# Side-chain preferences of a minibinder against a DUF934 domain-containing protein

The surface that the binder covered on its target, a DUF934 domain-containing protein from Sphingomonadales, was largely helical, with aromatic side chains set among numerous arginines. The 63-residue minibinder laid two helices across it.

Target sequence: MANPAIERREQERAAIDVDVSGVRLNLRDAALDWSYVPGSADVPADGAAVVDLKRLAETPARGVRLMPEDDARTLADHLPRLDLIDLVFPKFRDGRAYSSARILRDCLGYTGALRAVGDVLADQIAFMARCGIDQFVLNPAVSAEAAKAALDRYAYVYQRGSDPRAPVWHLRRSS

Starting binder: MTDLEWAEKELKIAINFLAESLSIARSMLEDGFDPEEIYSEVSHALMLFNYALKEYIKAKKKQ

This is the structural model for those sequences.
Amino acid sequence: MANPAIERREQERAAIDVDVSGVRLNLRDAALDWSYVPGSADVPADGAAVVDLKRLAETPARGVRLMPEDDARTLADHLPRLDLIDLVFPKFRDGRAYSSARILRDCLGYTGALRAVGDVLADQIAFMARCGIDQFVLNPAVSAEAAKAALDRYAYVYQRGSDPRAPVWHLRRSS
Amino acid sequence: MTDLEWAEKELKIAINFLAESLSIARSMLEDGFDPEEIYSEVSHALMLFNYALKEYIKAKKKQ
Repeated sequence: MANPAIERREQERAAIDVDVSGVRLNLRDAALDWSYVPGSADVPADGAAVVDLKRLAETPARGVRLMPEDDARTLADHLPRLDLIDLVFPKFRDGRAYSSARILRDCLGYTGALRAVGDVLADQIAFMARCGIDQFVLNPAVSAEAAKAALDRYAYVYQRGSDPRAPVWHLRRSS
Repeated sequence: MTDLEWAEKELKIAINFLAESLSIARSMLEDGFDPEEIYSEVSHALMLFNYALKEYIKAKKKQ
């Protein structure tokens, strides 16, 4: 059953880069692999690091990590200088990180990288991607097979979920 | 935007995501997907909806 739209989406899916060493997924043209710098540890002068929200204004960091309880709306004035935002997914979650992704993409117009970190399981990838998340650091227990299955399900959902509010990266990938 | 206006916008987004996930779930059932895959598609949309609805209720009470 040869369908040009399916073949095009399969080619677009093949561009998704899977980092099976530590199981990282990247749906962007290029991954930003910046390290999280906890507490008051030094931030590189070029700002290629991810810091806690409370430190963002005081450092050159171009990356920030949002905990579920952090308010994504407070990033509005910082977004032009941010290239990577981490969204933390704890084991016990209630949709806050999904909501933060949508606020950043739909309401605040953020077009940089959104990276899911924490307890990120393969079965969540498709929905996270629909929310506009485009980099993933998977739980170490996630196998390469499970990661591949997550990509296959994302491709299925992508073909059927032509949401007019699709994130910016989604539009670039689907053309 | 006020807190209530934010909460309404977020709830509308969450409703659209849930509606889309239910449509996708129906397609997955027709296409023979494993029930746990169908569950996973819907459960995350419900999680977002529940959070957005709680925030809307909270914002409405402050009005």

All structures and binding outcomes were computed, and no experimental measurements stand behind them. Each candidate was made from, and compared with, the best design so far, termed the reference. Mutations were always in the binder; residues numbered 73 and above belong to the target.

## 1. D3A and L48I

Binder D3 formed a salt bridge with target R73, while L48, on helix 2, lay against Y98, S99 and F127. Together, the mutations greatly worsened predicted binding. The bridge vanished, I48 lost S99, and binder E10 and S40 lost hydrogen bonds. Either mutation could have been responsible.

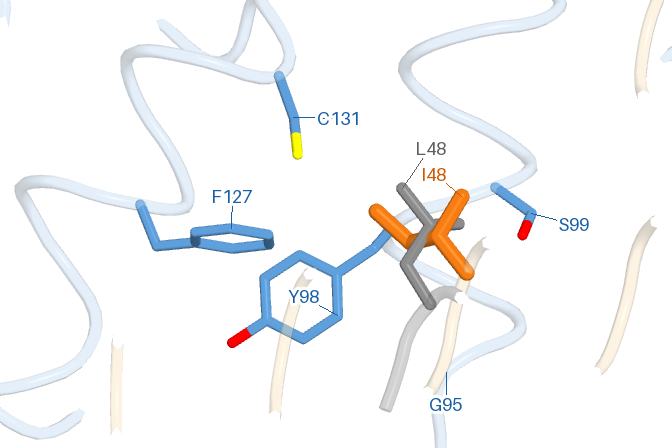
L48I beside Y98, S99 and F127, with the old side chain gray, the new one orange and target residues blue. Each close-up shows one of several predicted models, with close polar atoms joined by dashes; some don't hold up in repeat predictions, and the text doesn't count them.

## 2. Y51I

Y51, on helix 2, covered target G95, R96 and S99. Predicted affinity fell sharply with isoleucine. I51 retained only G95 and R96, suggesting that a branched side chain covered this glycine-containing patch less well than a flat ring.

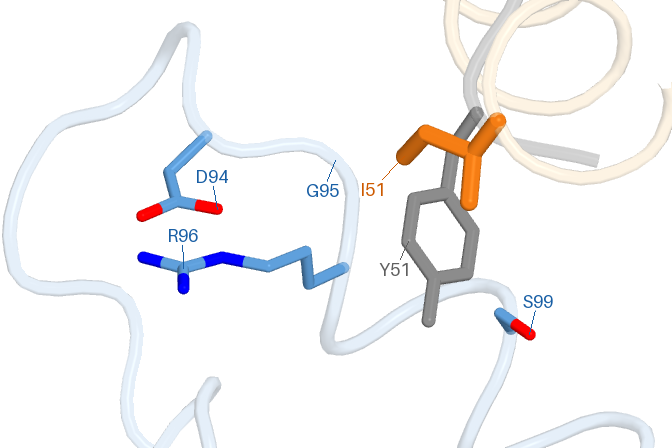
Y51I beside target G95, R96 and S99.

## 3. F17M and L48Y

F17, on helix 1, contacted target R102, F127, R130 and C131; L48 met Y98, S99 and F127. With both mutations, the modelled binder held the target more firmly and became the reference. M17 preserved the phenylalanine's contacts, while Y48 additionally reached R102. Aromatic rings pack well against arginine, which may have helped, although neither mutation was tested alone.

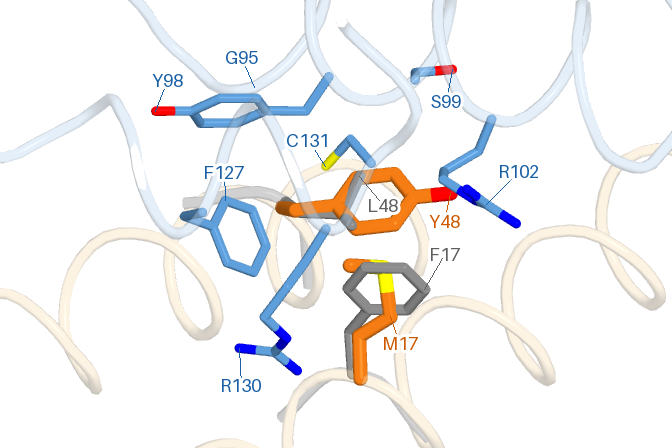
F17M and L48Y among target Y98, R102, F127 and R130.

## 4. M17Y

M17 sat among target R102, F127, R130 and C131. Tyrosine rendered the binder far less potent in the prediction. It added hydrogen bonds to R102 and the R130 backbone, but binder I13, D31 and S40 each lost a contact. Since phenylalanine had fitted beside L48, the hydroxyl or crowding with Y48 may have shifted the interface.

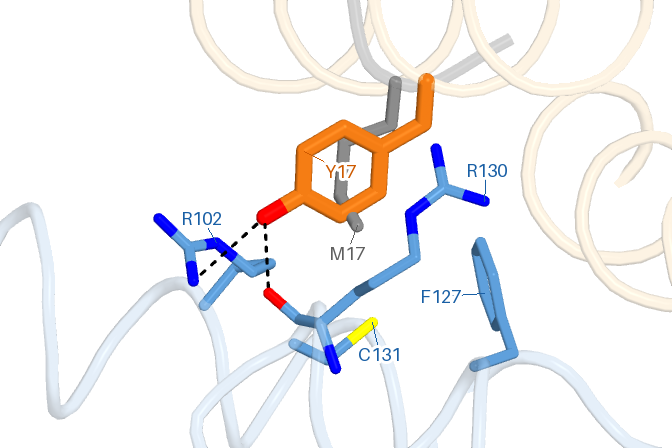
M17Y beside target R102, F127, R130 and C131.

## 5. I13L and A45K

I13, on helix 1, touched target R102 and D106; A45, on helix 2, touched F127. This candidate was predicted to be a much worse binder than the reference. L13 lost D106, and binder M17 and S21 lost hydrogen bonds to R130. K45 still met F127, plausibly placing unwelcome bulk and positive charge near arginines, but its effect was not isolated.

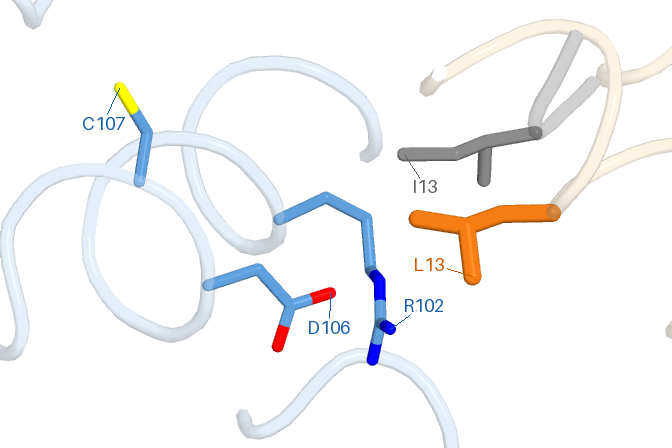
I13L beside target R102, D106 and C107.

## 6. H44Y and Y51W

H44, on helix 2, hydrogen-bonded to target Y98 and D123 and contacted Q124 and F127; Y51 covered G95, R96 and S99. The computed consequence of these mutations was weaker binding. W51 kept its partners, whereas Y44 gained R93 but lost Y98, and binder D3 lost its salt bridge. Either larger ring might have disturbed the fit.

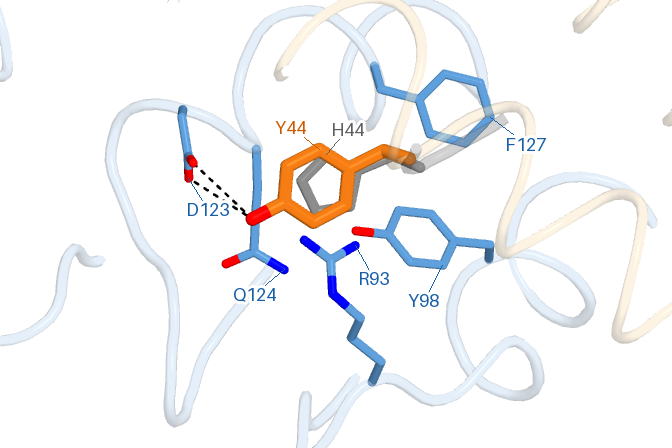
H44Y among target R93, Y98, D123 and F127.

## 7. F33W and Y51F

F33, in the binder's loop, rested on target Y156, and Y51 on G95, R96 and S99. Predicted affinity stayed about the same, and neither mutation was retained. W33 added R153, and F51 kept the tyrosine's contacts. Unless opposing effects cancelled, the hydroxyl at position 51 was dispensable.

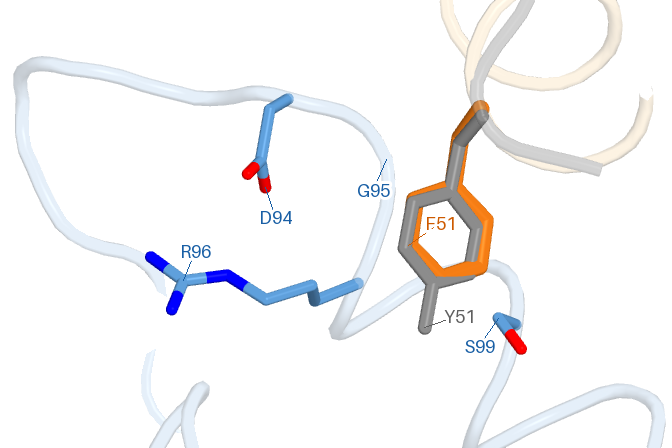
Y51F beside target G95, R96 and S99.

## 8. W6Y

W6, early in helix 1, leaned against target R73 and C107. With W6Y, the modelled binder held the target about as firmly, leaving the reference unchanged. Tyrosine kept both contacts, so a smaller ring apparently sufficed.

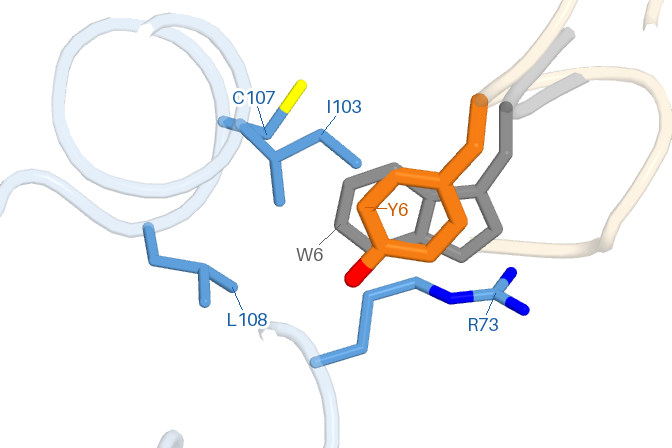
W6Y beside target R73 and C107.

## 9. E10D

E10, on helix 1, touched and hydrogen-bonded to target S99. E10D increased the binder's predicted potency and entered the reference. Aspartate, one methylene shorter, kept the hydrogen bond without the packing contact. It may have cost less flexibility to hold in place, but the contacts alone did not explain the gain.

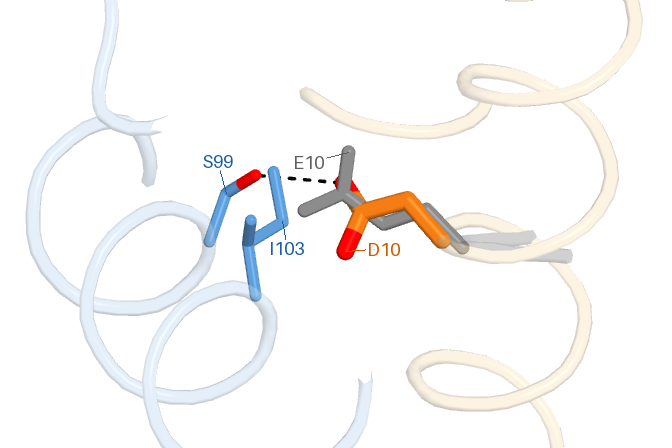
E10D beside target S99 and I103.

## 10. Y51N

The Y51 ring spanned target G95, R96 and S99. The asparagine variant was a worse predicted binder than the reference. N51 still touched G95 and R96 and hydrogen-bonded to S99, which apparently did not compensate for the missing ring.

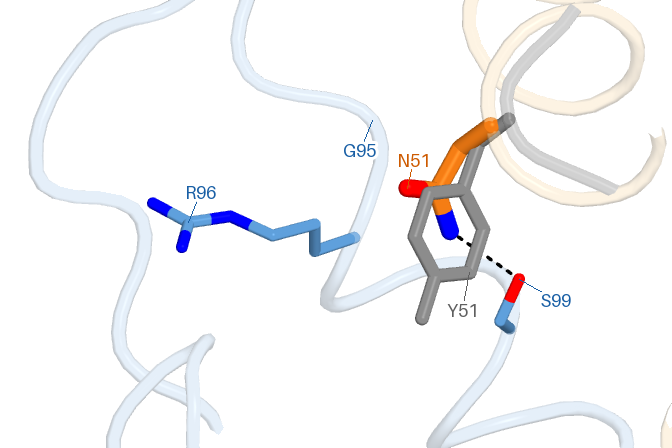
Y51N beside target G95, R96 and S99.

## 11. Y48E

Y48 lay among target Y98, S99, R102 and F127. On its replacement by glutamate, computed binding worsened greatly. E48 retained only Y98 and F127 and formed no salt bridge with R102, probably leaving an uncompensated charge against aromatic rings.

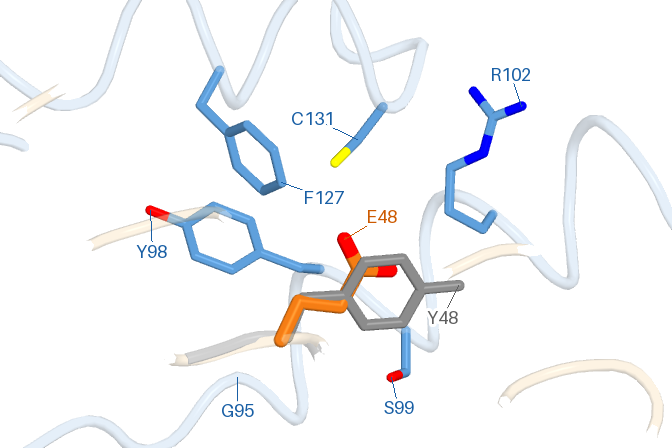
Y48E among target Y98, S99, R102 and F127.

## 12. F33M

Loop residue F33 contacted only target Y156. Predicted affinity was essentially unchanged with methionine, and the reference kept F33. M33 also touched Y156, suggesting that a hydrophobic side chain served here without being aromatic.

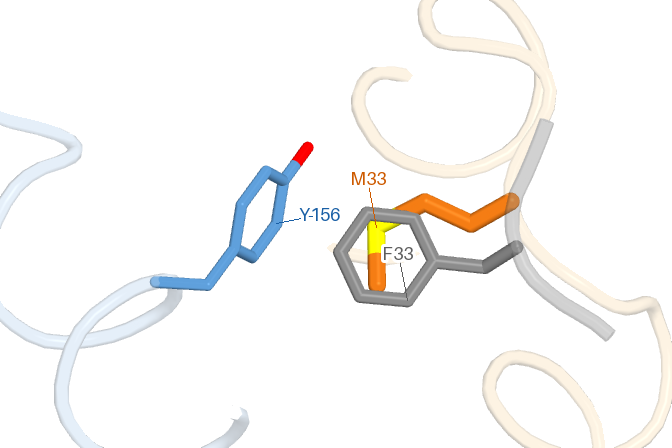
F33M beside target Y156.

## 13. Y48A

Y48 reached target S99 and R102 as well as Y98 and F127. With Y48A, the modelled binder held the target less firmly. Alanine kept only the aromatic partners, as glutamate had. Its milder penalty suggested that lost packing was costly and a charge more so.

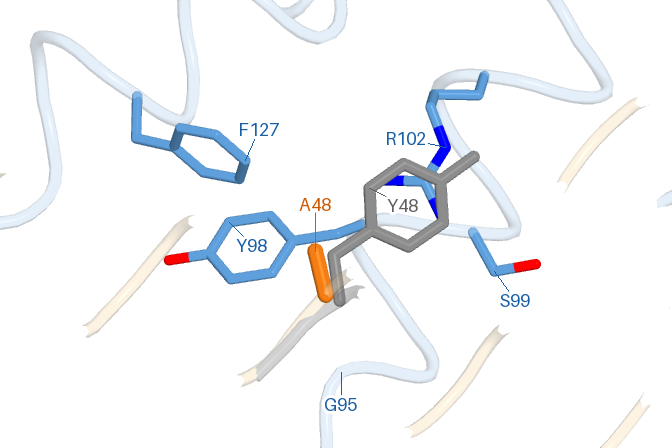
Y48A among target Y98, S99, R102 and F127.

## 14. Y51K

Y51 lay over target G95, R96 and S99. Lysine made the binder less potent in the prediction, despite keeping those partners, adding D94 and hydrogen-bonding to S99. A flexible cation beside R96 was probably a poor substitute for a rigid aromatic face.

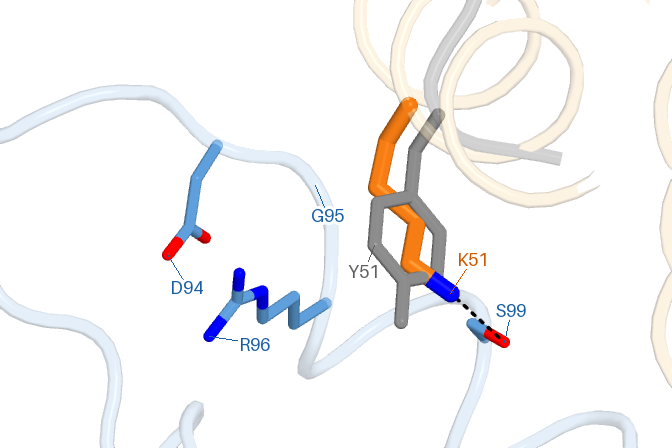
Y51K beside target D94, G95, R96 and S99.

## 15. M47N

M47, on helix 2, contacted target R93, D94 and G95. The variant was predicted to bind about as well as the reference and was not adopted. N47 only grazed these residues, implying that this packing contributed little.

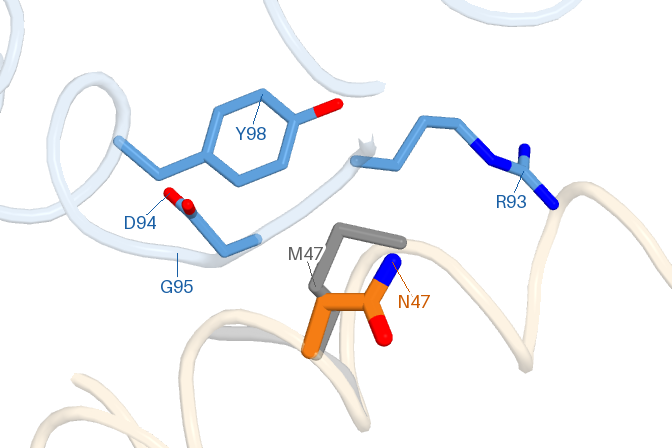
M47N beside target R93, D94 and G95.

## 16. W6I

In this reference, W6 touched target R73, C107 and L108. Computed binding held roughly steady with isoleucine, so W6 remained. I6 met R73, I103 and C107, suggesting that an aliphatic side chain could replace the ring.

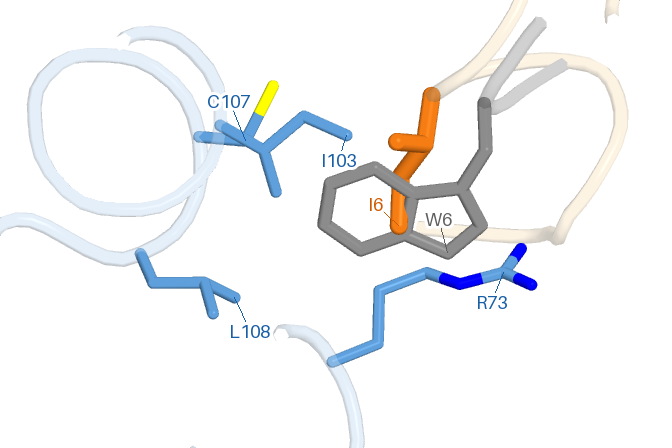
W6I among target R73, I103, C107 and L108.

## 17. E20D

E20, on helix 1, formed a salt bridge with target R130. Predicted affinity for the aspartate variant hardly moved, and E20 was kept. D20 scarcely reached R130, so the bridge seemed expendable, perhaps because binder E41 also paired with that arginine.

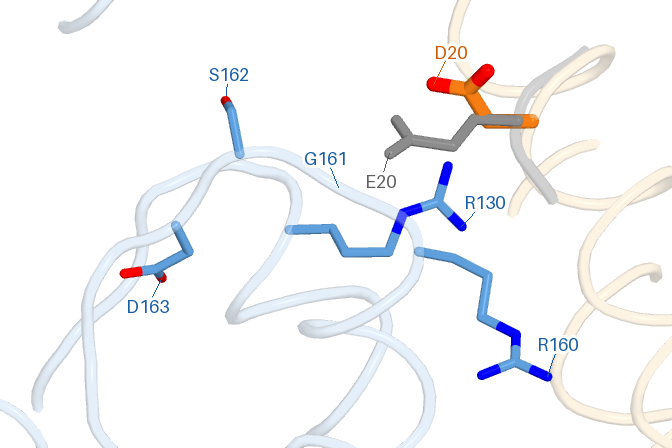
E20D near target R130, R160 and S162.

## 18. W6Q

W6 rested against target R73, C107 and L108. With glutamine, the modelled binder held the target far less firmly. Q6 touched R73 and I103 but lost L108 and C107, the latter retained by both tyrosine and isoleucine. A polar amide probably suited this largely nonpolar patch poorly.

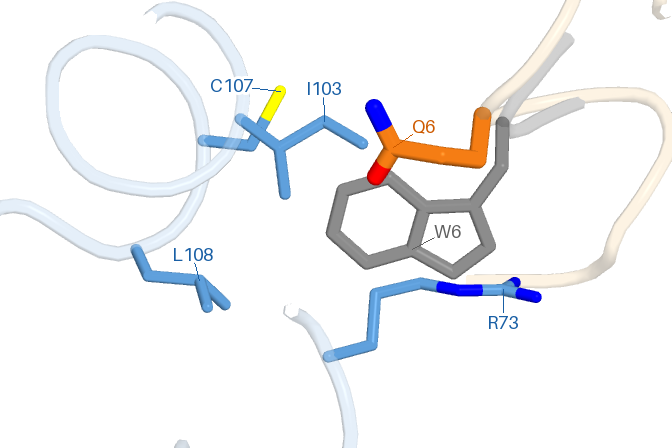
W6Q among target R73, I103, C107 and L108.

## The resulting design and the target's preferences

The best design was candidate 9, carrying F17M, L48Y and E10D. Its interface was modelled with confidence, and its predicted binding was far better than that of the starting binder.

Final binder: MTDLEWAEKDLKIAINMLAESLSIARSMLEDGFDPEEIYSEVSHALMYFNYALKEYIKAKKKQ

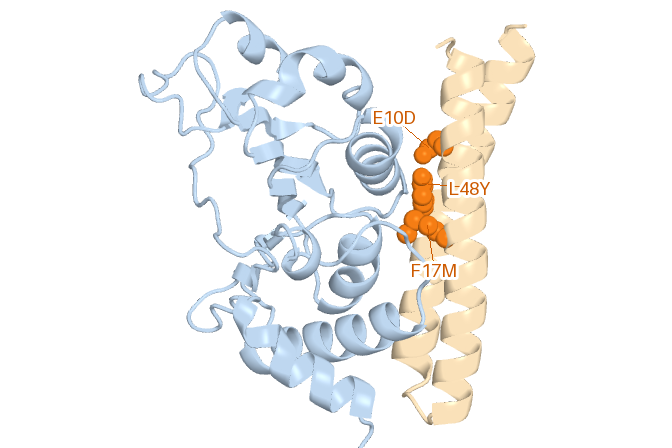
The final complex, with the target pale blue, the binder pale orange and the E10D, F17M and L48Y side chains as orange spheres.

The predictions favored an interface centered on target Y98, R102, F127 and R130, met by tyrosine at binder position 48 together with methionine at 17. They also favored a flat aromatic ring at 51 over target G95, aspartate at 10 to hydrogen-bond with S99, and a hydrophobic residue at 6 against C107. Keeping binder D3, I13, H44 and A45 appeared prudent, although each was changed only alongside another mutation. Positions 20, 33 and 47 tolerated the substitutions tried.

The predictions disfavored tyrosine at 17, glutamate or alanine at 48, nonaromatic residues at 51 and glutamine at 6. At 17 and 51, additional hydrogen bonds did not rescue predicted binding, suggesting that this surface rewarded side-chain fit above extra polar contacts.